# Designing a minibinder against an antibiotic biosynthesis monooxygenase

The target is an antibiotic biosynthesis monooxygenase from the Terrabacteria group.

Target sequence: MYTVMNRIEVTEGMAEGFEKGFSASMNATLPGVPGLLRSTLLRPAKPGQPYVSVMEFTDEDAFRAWMGSESFRAAHKGAAENPTTGASVVETFDTVTEIAG

Starting binder: GRREMTEEERAEAARNEEKRAKLKERFEEFKKILRKYKDKESEALRKFRDALGYIKAFFKMLANLEVTENELKILEEKLSEAREVLDELRAEQ

The two are predicted to dock like this:
Amino acid sequence: MYTVMNRIEVTEGMAEGFEKGFSASMNATLPGVPGLLRSTLLRPAKPGQPYVSVMEFTDEDAFRAWMGSESFRAAHKGAAENPTTGASVVETFDTVTEIAG
Amino acid sequence: GRREMTEEERAEAARNEEKRAKLKERFEEFKKILRKYKDKESEALRKFRDALGYIKAFFKMLANLEVTENELKILEEKLSEAREVLDELRAEQ
């Protein structure tokens, strides 16, 4: 399993709008993406921490294919200069251990 | 498992990183151009901004990964499309 975490700084006072817009984009673009197992948006528990978007793919190839897809393009319209968010950092991970509940 | 890269594979990766850097320079030039139009509103400008948004996100997702030739091809195509939209925008002037 290949996990992609996007840590997103959100401009003070814009949290509610960010959550609504980001969740709407997730609902509009992600269902049916090949190899996407789960996608979650995490609200920070404490002020000053970033939001985290977590995407879990079957493998790295599925993630790279998503980047070339219409889903990815549609999700990133208008992103060139977005005042809602500050810095974001994307990190990727291979799963070492997974316990199913 | 992982497989160690051959000398040829390492050389190809280095060439691909050089290509990524050149494509990034083209993208940065487009960002400078976009700033010149910050107080304008037109369909061509909106299309240009959207095209750059996609390219920006694409670079960001790959920031900590080795880029592949397929991804370089996509970036090249999208930068060329952005150039076409920029030409439309300039023709409106």
């Amino acid at each position: 399993m290949y996990t992609v975490m996007n840590r997103i700084e959100v401009t003070e006072g814009m949290a509610e709008g960010f959550e609504k817009g980001f969740s709407a984009s997730m609902n509009a673009t992600l269902p049916g993406v090949p190899g996407l197992l789960r996608s979650t948006l995490l609200r920070p528990a404490k002020p000053g921490q970033p939001y985290v978007s977590v995407m879990e793919f079957t493998d790295e190839d599925a993630f790279r294919a998503w980047m070339g897809s219409e889903s990815f393009r549609a999700a990133h319209k208008g992103a060139a200069e977005n005042p809602t968010t500050g810095a974001s950092v994307v990190e990727t991970f291979d799963t070492v251990t997974e316990i199913a509940g | 498992g992982r497989r160690e890269m051959t000398e040829e594979e390492r050389a190809e990766a280095a060439r691909n990183e050089e290509k990524r850097a050149k494509l990034k320079e083209r993208f940065e030039e487009f960002k400078k151009i976009l700033r010149k139009y910050k107080d304008k509103e037109s369909e061509a400008l909106r299309k240009f901004r959207d095209a750059l948004g996609y390219i920006k996100a694409f670079f960001k997702m790959l920031a900590n990964l080795e880029v592949t030739e397929n991804e370089l091809k996509i970036l090249e195509e999208k930068l060329s499309e952005a150039r076409e939209v920029l030409d439309e925008l300039r023709a409106e002037q």

All structures and binding effects here are computed, not measured.

## Candidate 1

Together, p.Phe58Arg, p.Met61Leu and p.Glu66Leu are predicted to weaken binding greatly relative to the starting binder, which remains the template (the best design so far). On binder helix 2, Phe58 lies against target Met67 and Phe72; arginine trades the Met67 packing for a backbone hydrogen bond. Leu61 loses methionine's contact with target Trp66, while loop residue 66 keeps its backbone bond to target Arg64. A charge and a poorer fit in this hydrophobic patch may both contribute.

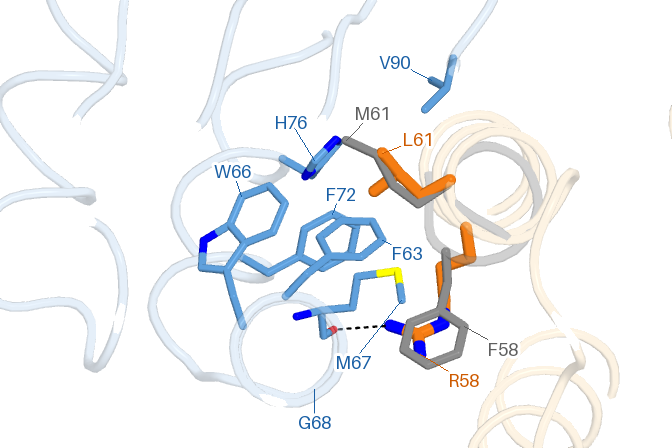
Changes p.Met61Leu and p.Phe58Arg near target Trp66, Met67 and Phe72, with old side chains gray, new ones orange and target residues blue. In every panel, a dashed line is a polar contact in that particular model; only those that persist from model to model count as bonds in the text.

## Candidate 2

With p.Met61Ile, p.Leu62Ile and p.Asn64Val, the design is less likely to bind, by the model. Binder Ile61 misses target Trp66 and Val90, Ile62 only grazes target Met67, and Val64 replaces a hydrogen bond to the target Val90 backbone with nonpolar contact. These β-branched side chains may lack the reach or polarity of the originals.

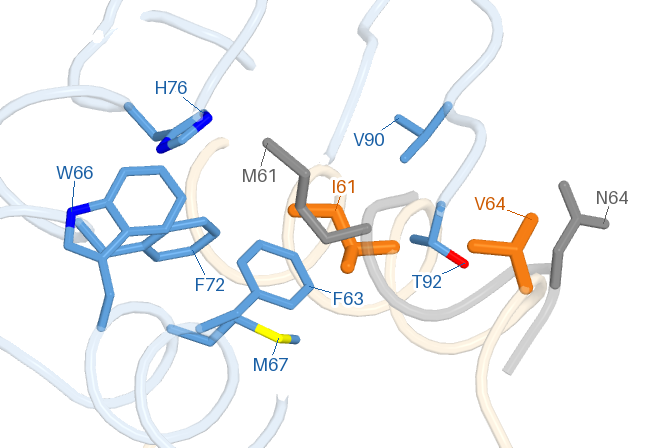
Changes p.Met61Ile and p.Asn64Val beside target Trp66, Met67 and Val90.

## Candidate 3

The pair p.Asp50Glu and p.Leu62Phe is predicted to weaken binding. Binder residue 50 largely slips off target Lys77, while Phe62 keeps leucine's contact with target Met67 and also reaches target Arg64. The wider contact brings no net benefit, and either change could be responsible.

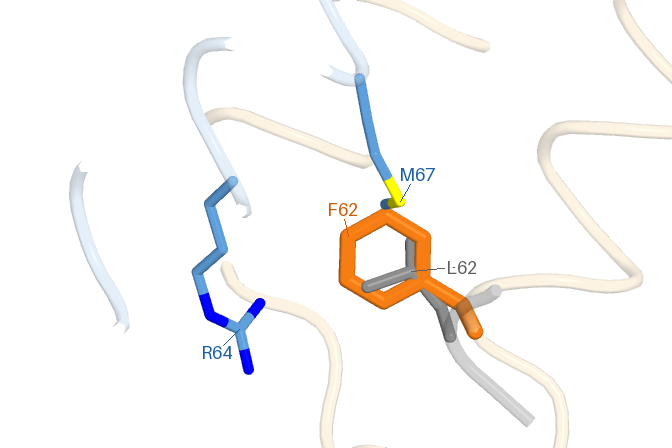
Change p.Leu62Phe with target Arg64 and Met67.

## Candidate 4

Combining p.Lys56Leu, p.Phe58His and p.Ile74Val makes binding much less likely, by the model. Binder positions 56 and 74 lose only faint contacts. His58 stays against target Met67 and Phe72 and hydrogen-bonds to the former's backbone, but binder Tyr54 loses its own bond there. A more polar ring may suit this patch poorly, and binder Lys78 now sits near the like charge of target Arg73.

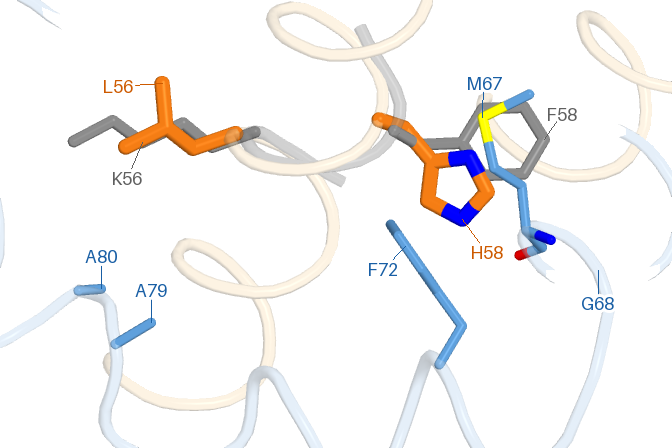
Changes p.Phe58His and p.Lys56Leu with target Met67, Phe72, Ala79 and Ala80.

## Candidate 5

Predicted binding is about the same with p.Leu34Lys and p.Phe58Met, so the template stays. Binder residue 34 gives up a marginal contact with target Glu81. Met58 loses target Met67 but still meets target Phe72, suggesting that a flexible hydrophobic side chain can stand in for the ring. Binder Lys78 again approaches target Arg73.

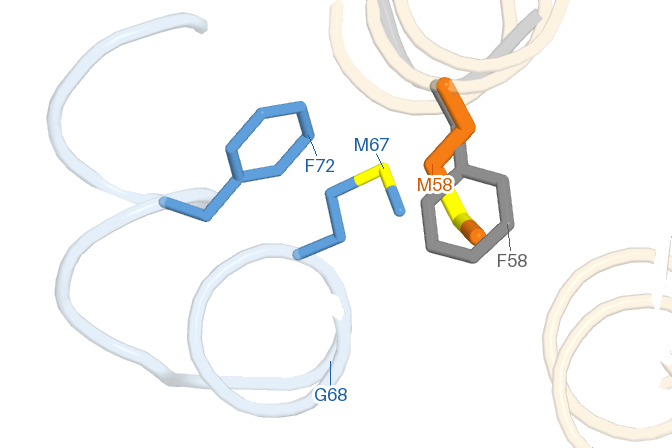
Change p.Phe58Met near target Met67, Gly68 and Phe72.

## Candidate 6

Pairing p.Phe58Met with p.Lys78Glu is predicted to strengthen binding, and this becomes the template. Binder Met58 again touches target Phe72. On binder helix 3, Lys78 has no stable partner, whereas Glu78 forms a salt bridge with target Arg73. Comparison with candidate 5 points to position 78, where removing a repelling charge may matter as much as adding the bridge.

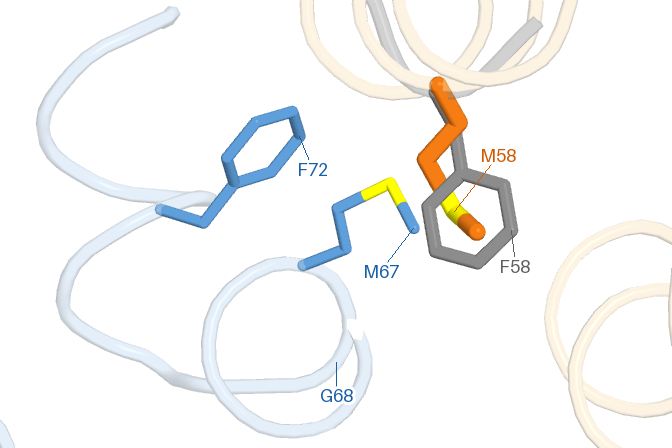
Change p.Phe58Met beside target Met67 and Phe72.

## Candidate 7

The changes p.Asp50Gln, p.Gly53Ser and p.Ala57Gly leave predicted binding essentially unchanged and are not kept. Binder Gln50 hydrogen-bonds to target Glu81 instead of the target Gly78 backbone, and Ser53 bonds to the target His76 backbone and touches target Ala80. Without its methyl group, however, binder residue 57 nearly loses target Phe72 and His76. Gains and losses may cancel.

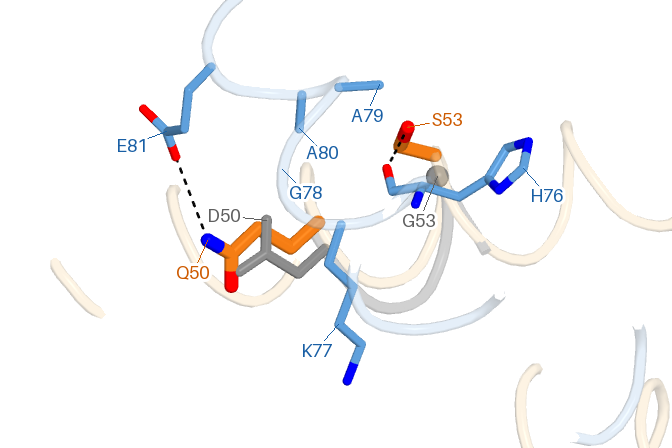
Changes p.Asp50Gln and p.Gly53Ser along target His76 to Glu81.

## Candidate 8

With p.Asp50Gln, p.Gly53Ser and p.Tyr54Val, the design is more likely to bind, by the model, and becomes the template. Binder Gln50 and Ser53 repeat their new hydrogen bonds, this time with Ala57 intact. Val54 gives up tyrosine's bond to the target Met67 backbone but adds target His76 to its contacts with target Phe72 and Arg73. Binder Glu81 also bridges to target Arg73, as in candidate 7. The gain could reflect valine's compact fit, the polar contacts, or both.

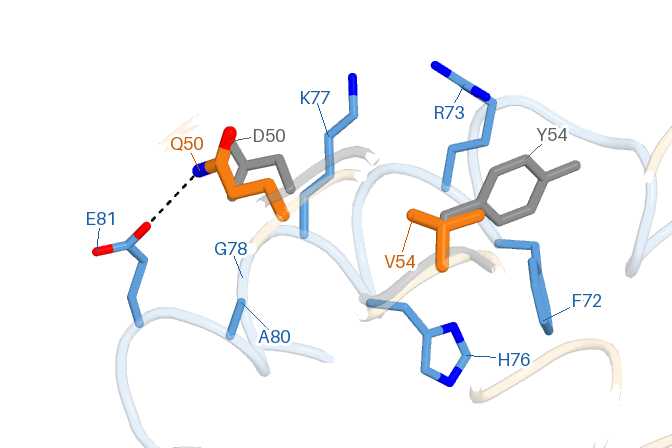
Changes p.Tyr54Val and p.Asp50Gln with target Phe72, Arg73, His76, Lys77 and Glu81.

## Candidate 9

Introducing p.Arg46Glu, p.Leu65Tyr and p.Glu71Gly is predicted to weaken binding sharply. The binder loses the salt bridges from Arg46 to target Glu81 and from Glu71 to target Arg64. That target arginine also loses its contact with binder residue 65 and its bond to the binder Glu66 backbone. A new hydrogen bond from binder Thr68 apparently cannot compensate.

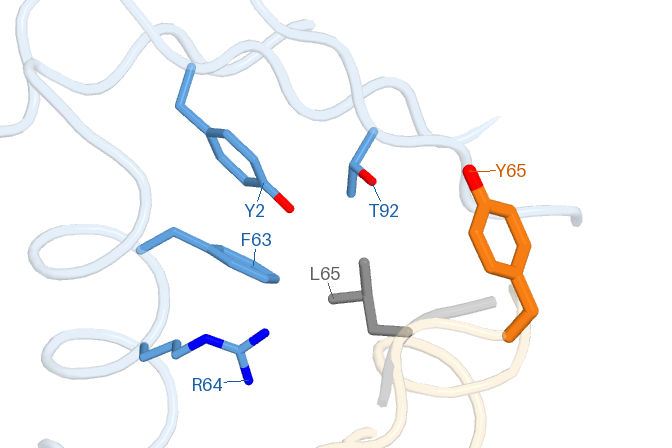
Change p.Leu65Tyr near target Tyr2, Phe63, Arg64 and Thr92.

## Candidate 10

The loop changes p.Leu65Ile and p.Thr68Leu make the design far less likely to bind, by the model. In the template, binder Leu65 rests against target Arg64 and binder Thr68 just brushes it. The variant cannot be placed reliably on the target, so contacts do not explain the loss.

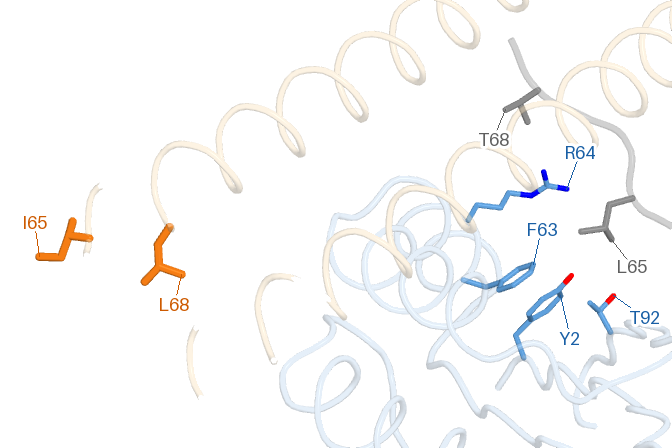
Changes p.Leu65Ile and p.Thr68Leu, overlaid on the template's pose, near target Phe63 and Arg64.

## Candidate 11

Making p.Gly1Ser and p.Met58Phe has no appreciable effect on predicted binding, and the template stands. Binder residue 1 has no lasting target contact in either form. Phe58 regains target Met67 alongside target Phe72, supporting the idea that either hydrophobic side chain serves here.

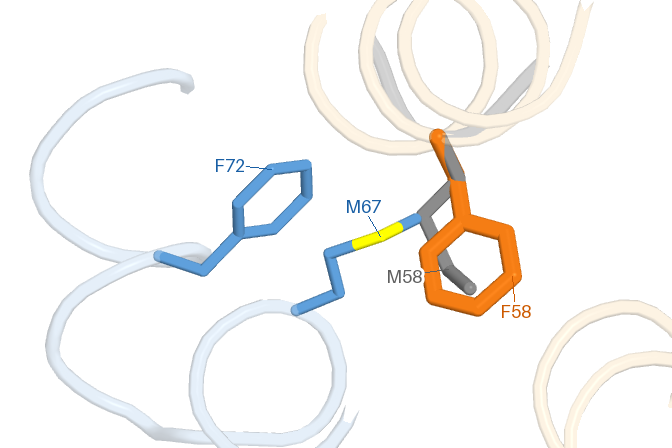
Change p.Met58Phe with target Met67 and Phe72.

## Candidate 12

For p.Val54Leu, p.Leu62Ile and p.Glu81Leu, the prediction is much weaker binding. Binder Leu54 loses valine's contact with target His76, and binder Leu81 cannot form the salt bridge to target Arg73. Ile62 still meets target Met67. Poorer fit and lost charge pairing are both plausible causes.

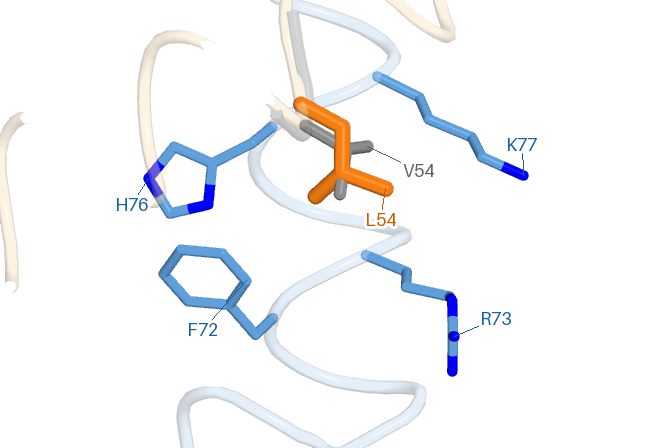
Change p.Val54Leu among target Phe72, Arg73, His76 and Lys77.

## Candidate 13

A design carrying p.Arg46Lys and p.Val54Phe is less likely to bind, by the model. Binder Lys46 keeps the positive charge but not the salt bridge to target Glu81, which also loses its bond from binder Gln50. Phe54 touches target Lys77 in place of target His76, and binder Glu81 parts from target Arg73. Lysine's shorter reach or the ring's bulk may unsettle these polar contacts.

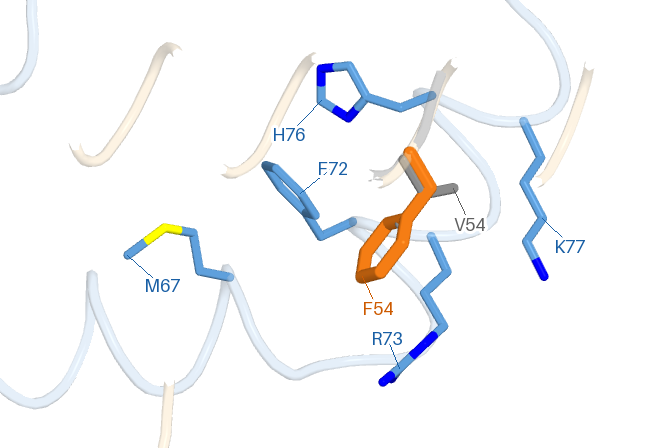
Change p.Val54Phe beside target Phe72, Arg73, His76 and Lys77.

## Candidate 14

With p.Arg49Gln and p.Glu78Gly, predicted binding holds roughly level, and the template is retained. Binder residue 49 skims target Ala80 before and after. Target Arg73 loses its salt bridges to binder positions 78 and 81 at little apparent cost, suggesting that candidate 6 owes more to removing lysine than to adding glutamate.

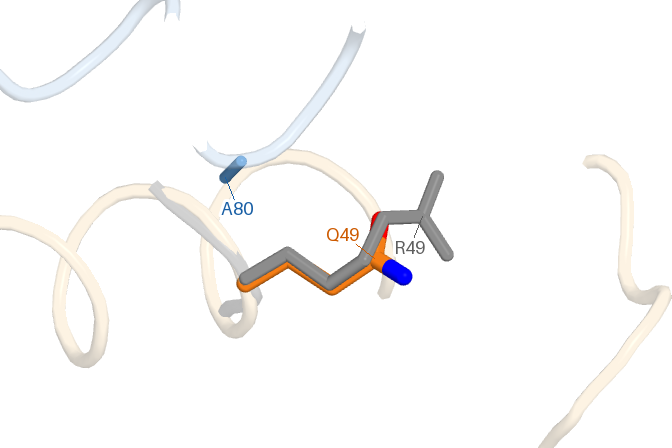
Change p.Arg49Gln near target Ala80.

## Candidate 15

Together, p.Val54Phe and p.Lys60Phe are predicted to weaken binding. Binder Phe60 spreads over target Asn6, Ser88, Val89 and Val90 but forfeits lysine's hydrogen bond to that serine. Phe54 again misses target His76, and binder Gln50 again loses its bond to target Glu81. The resemblance to candidate 13 suggests a cost from the ring at 54, though neither candidate isolates it.

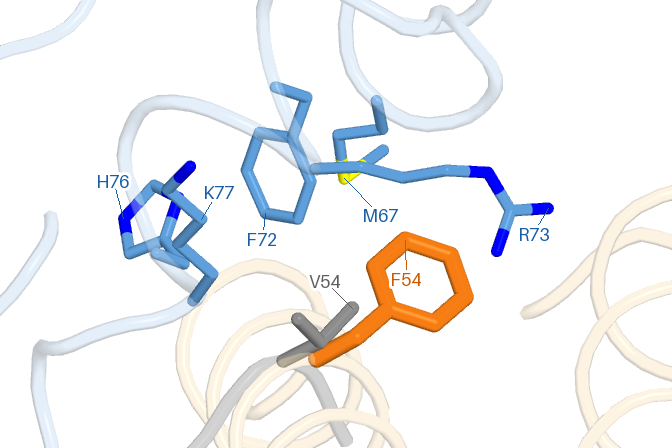
Change p.Val54Phe with target Met67, Phe72, Arg73 and His76.

## Candidate 16

The combination of p.Ala57Asn and p.Thr68Tyr is far less likely to bind, by the model. No reliable bound arrangement emerges, so any explanation is tentative. Binder Ala57 fits against target Phe72 and His76, where a larger polar side chain may lack room, but tyrosine near target Arg64 could also interfere.

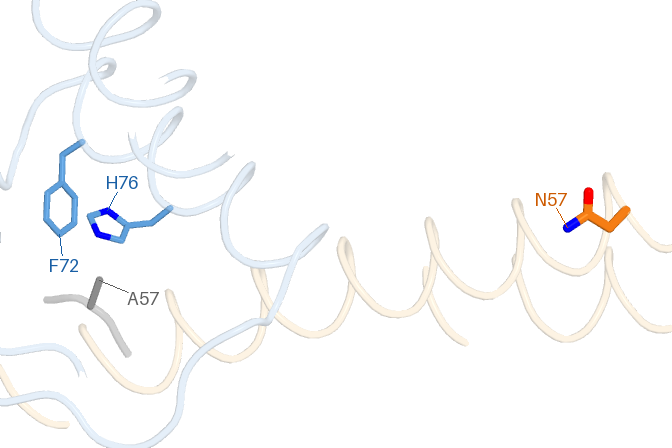
Change p.Ala57Asn, overlaid on the template's pose, beside target Phe72 and His76.

## The final design

Candidate 8 is the best overall and is predicted to bind far more strongly than the start. It carries p.Asp50Gln, p.Gly53Ser, p.Tyr54Val, p.Phe58Met and p.Lys78Glu.

Final binder: GRREMTEEERAEAARNEEKRAKLKERFEEFKKILRKYKDKESEALRKFRQALSVIKAMFKMLANLEVTENELKILEEELSEAREVLDELRAEQ

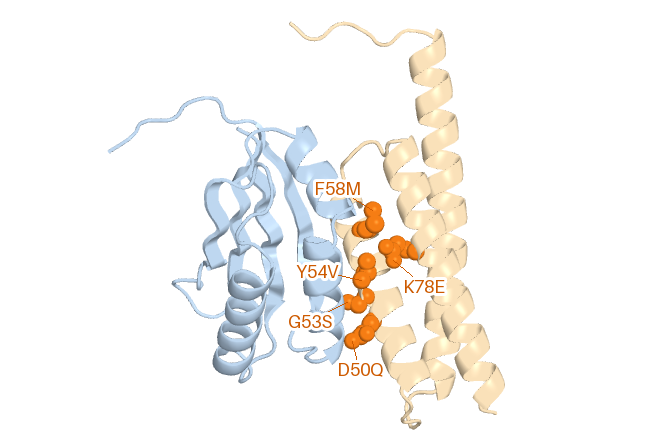
The final complex, with the target pale blue, the binder pale orange and side chains that differ from the start as orange spheres.

## What this target wants from a binder

The predictions favor a hydrophobic face on binder helix 2: compact Val54 and small Ala57 against target Phe72 and His76, methionine or phenylalanine at 58, Leu62 on target Met67, and flexible Met61 reaching target Phe63, Trp66 and Val90.

Around that face, they favor polar partners. Binder Arg46 and Gln50 engage target Glu81, while binder Ser53, Lys60 and Asn64 hydrogen-bond to target His76, Ser88 and Val90, respectively. Binder Leu65, Glu71 and the backbone of residue 66 hold target Arg64. Binder Glu78 and Glu81 pair with target Arg73, although avoiding a positive charge there appears more important than the bridges.

Because changes come in groups, individual liabilities are inferred. The predictions disfavor binders with polar or charged residues at 58, branched ones at 61, leucine or phenylalanine in place of Val54, asparagine at 57, bulky residues at 68, or changes that strip target Arg64 and Glu81 of their partners.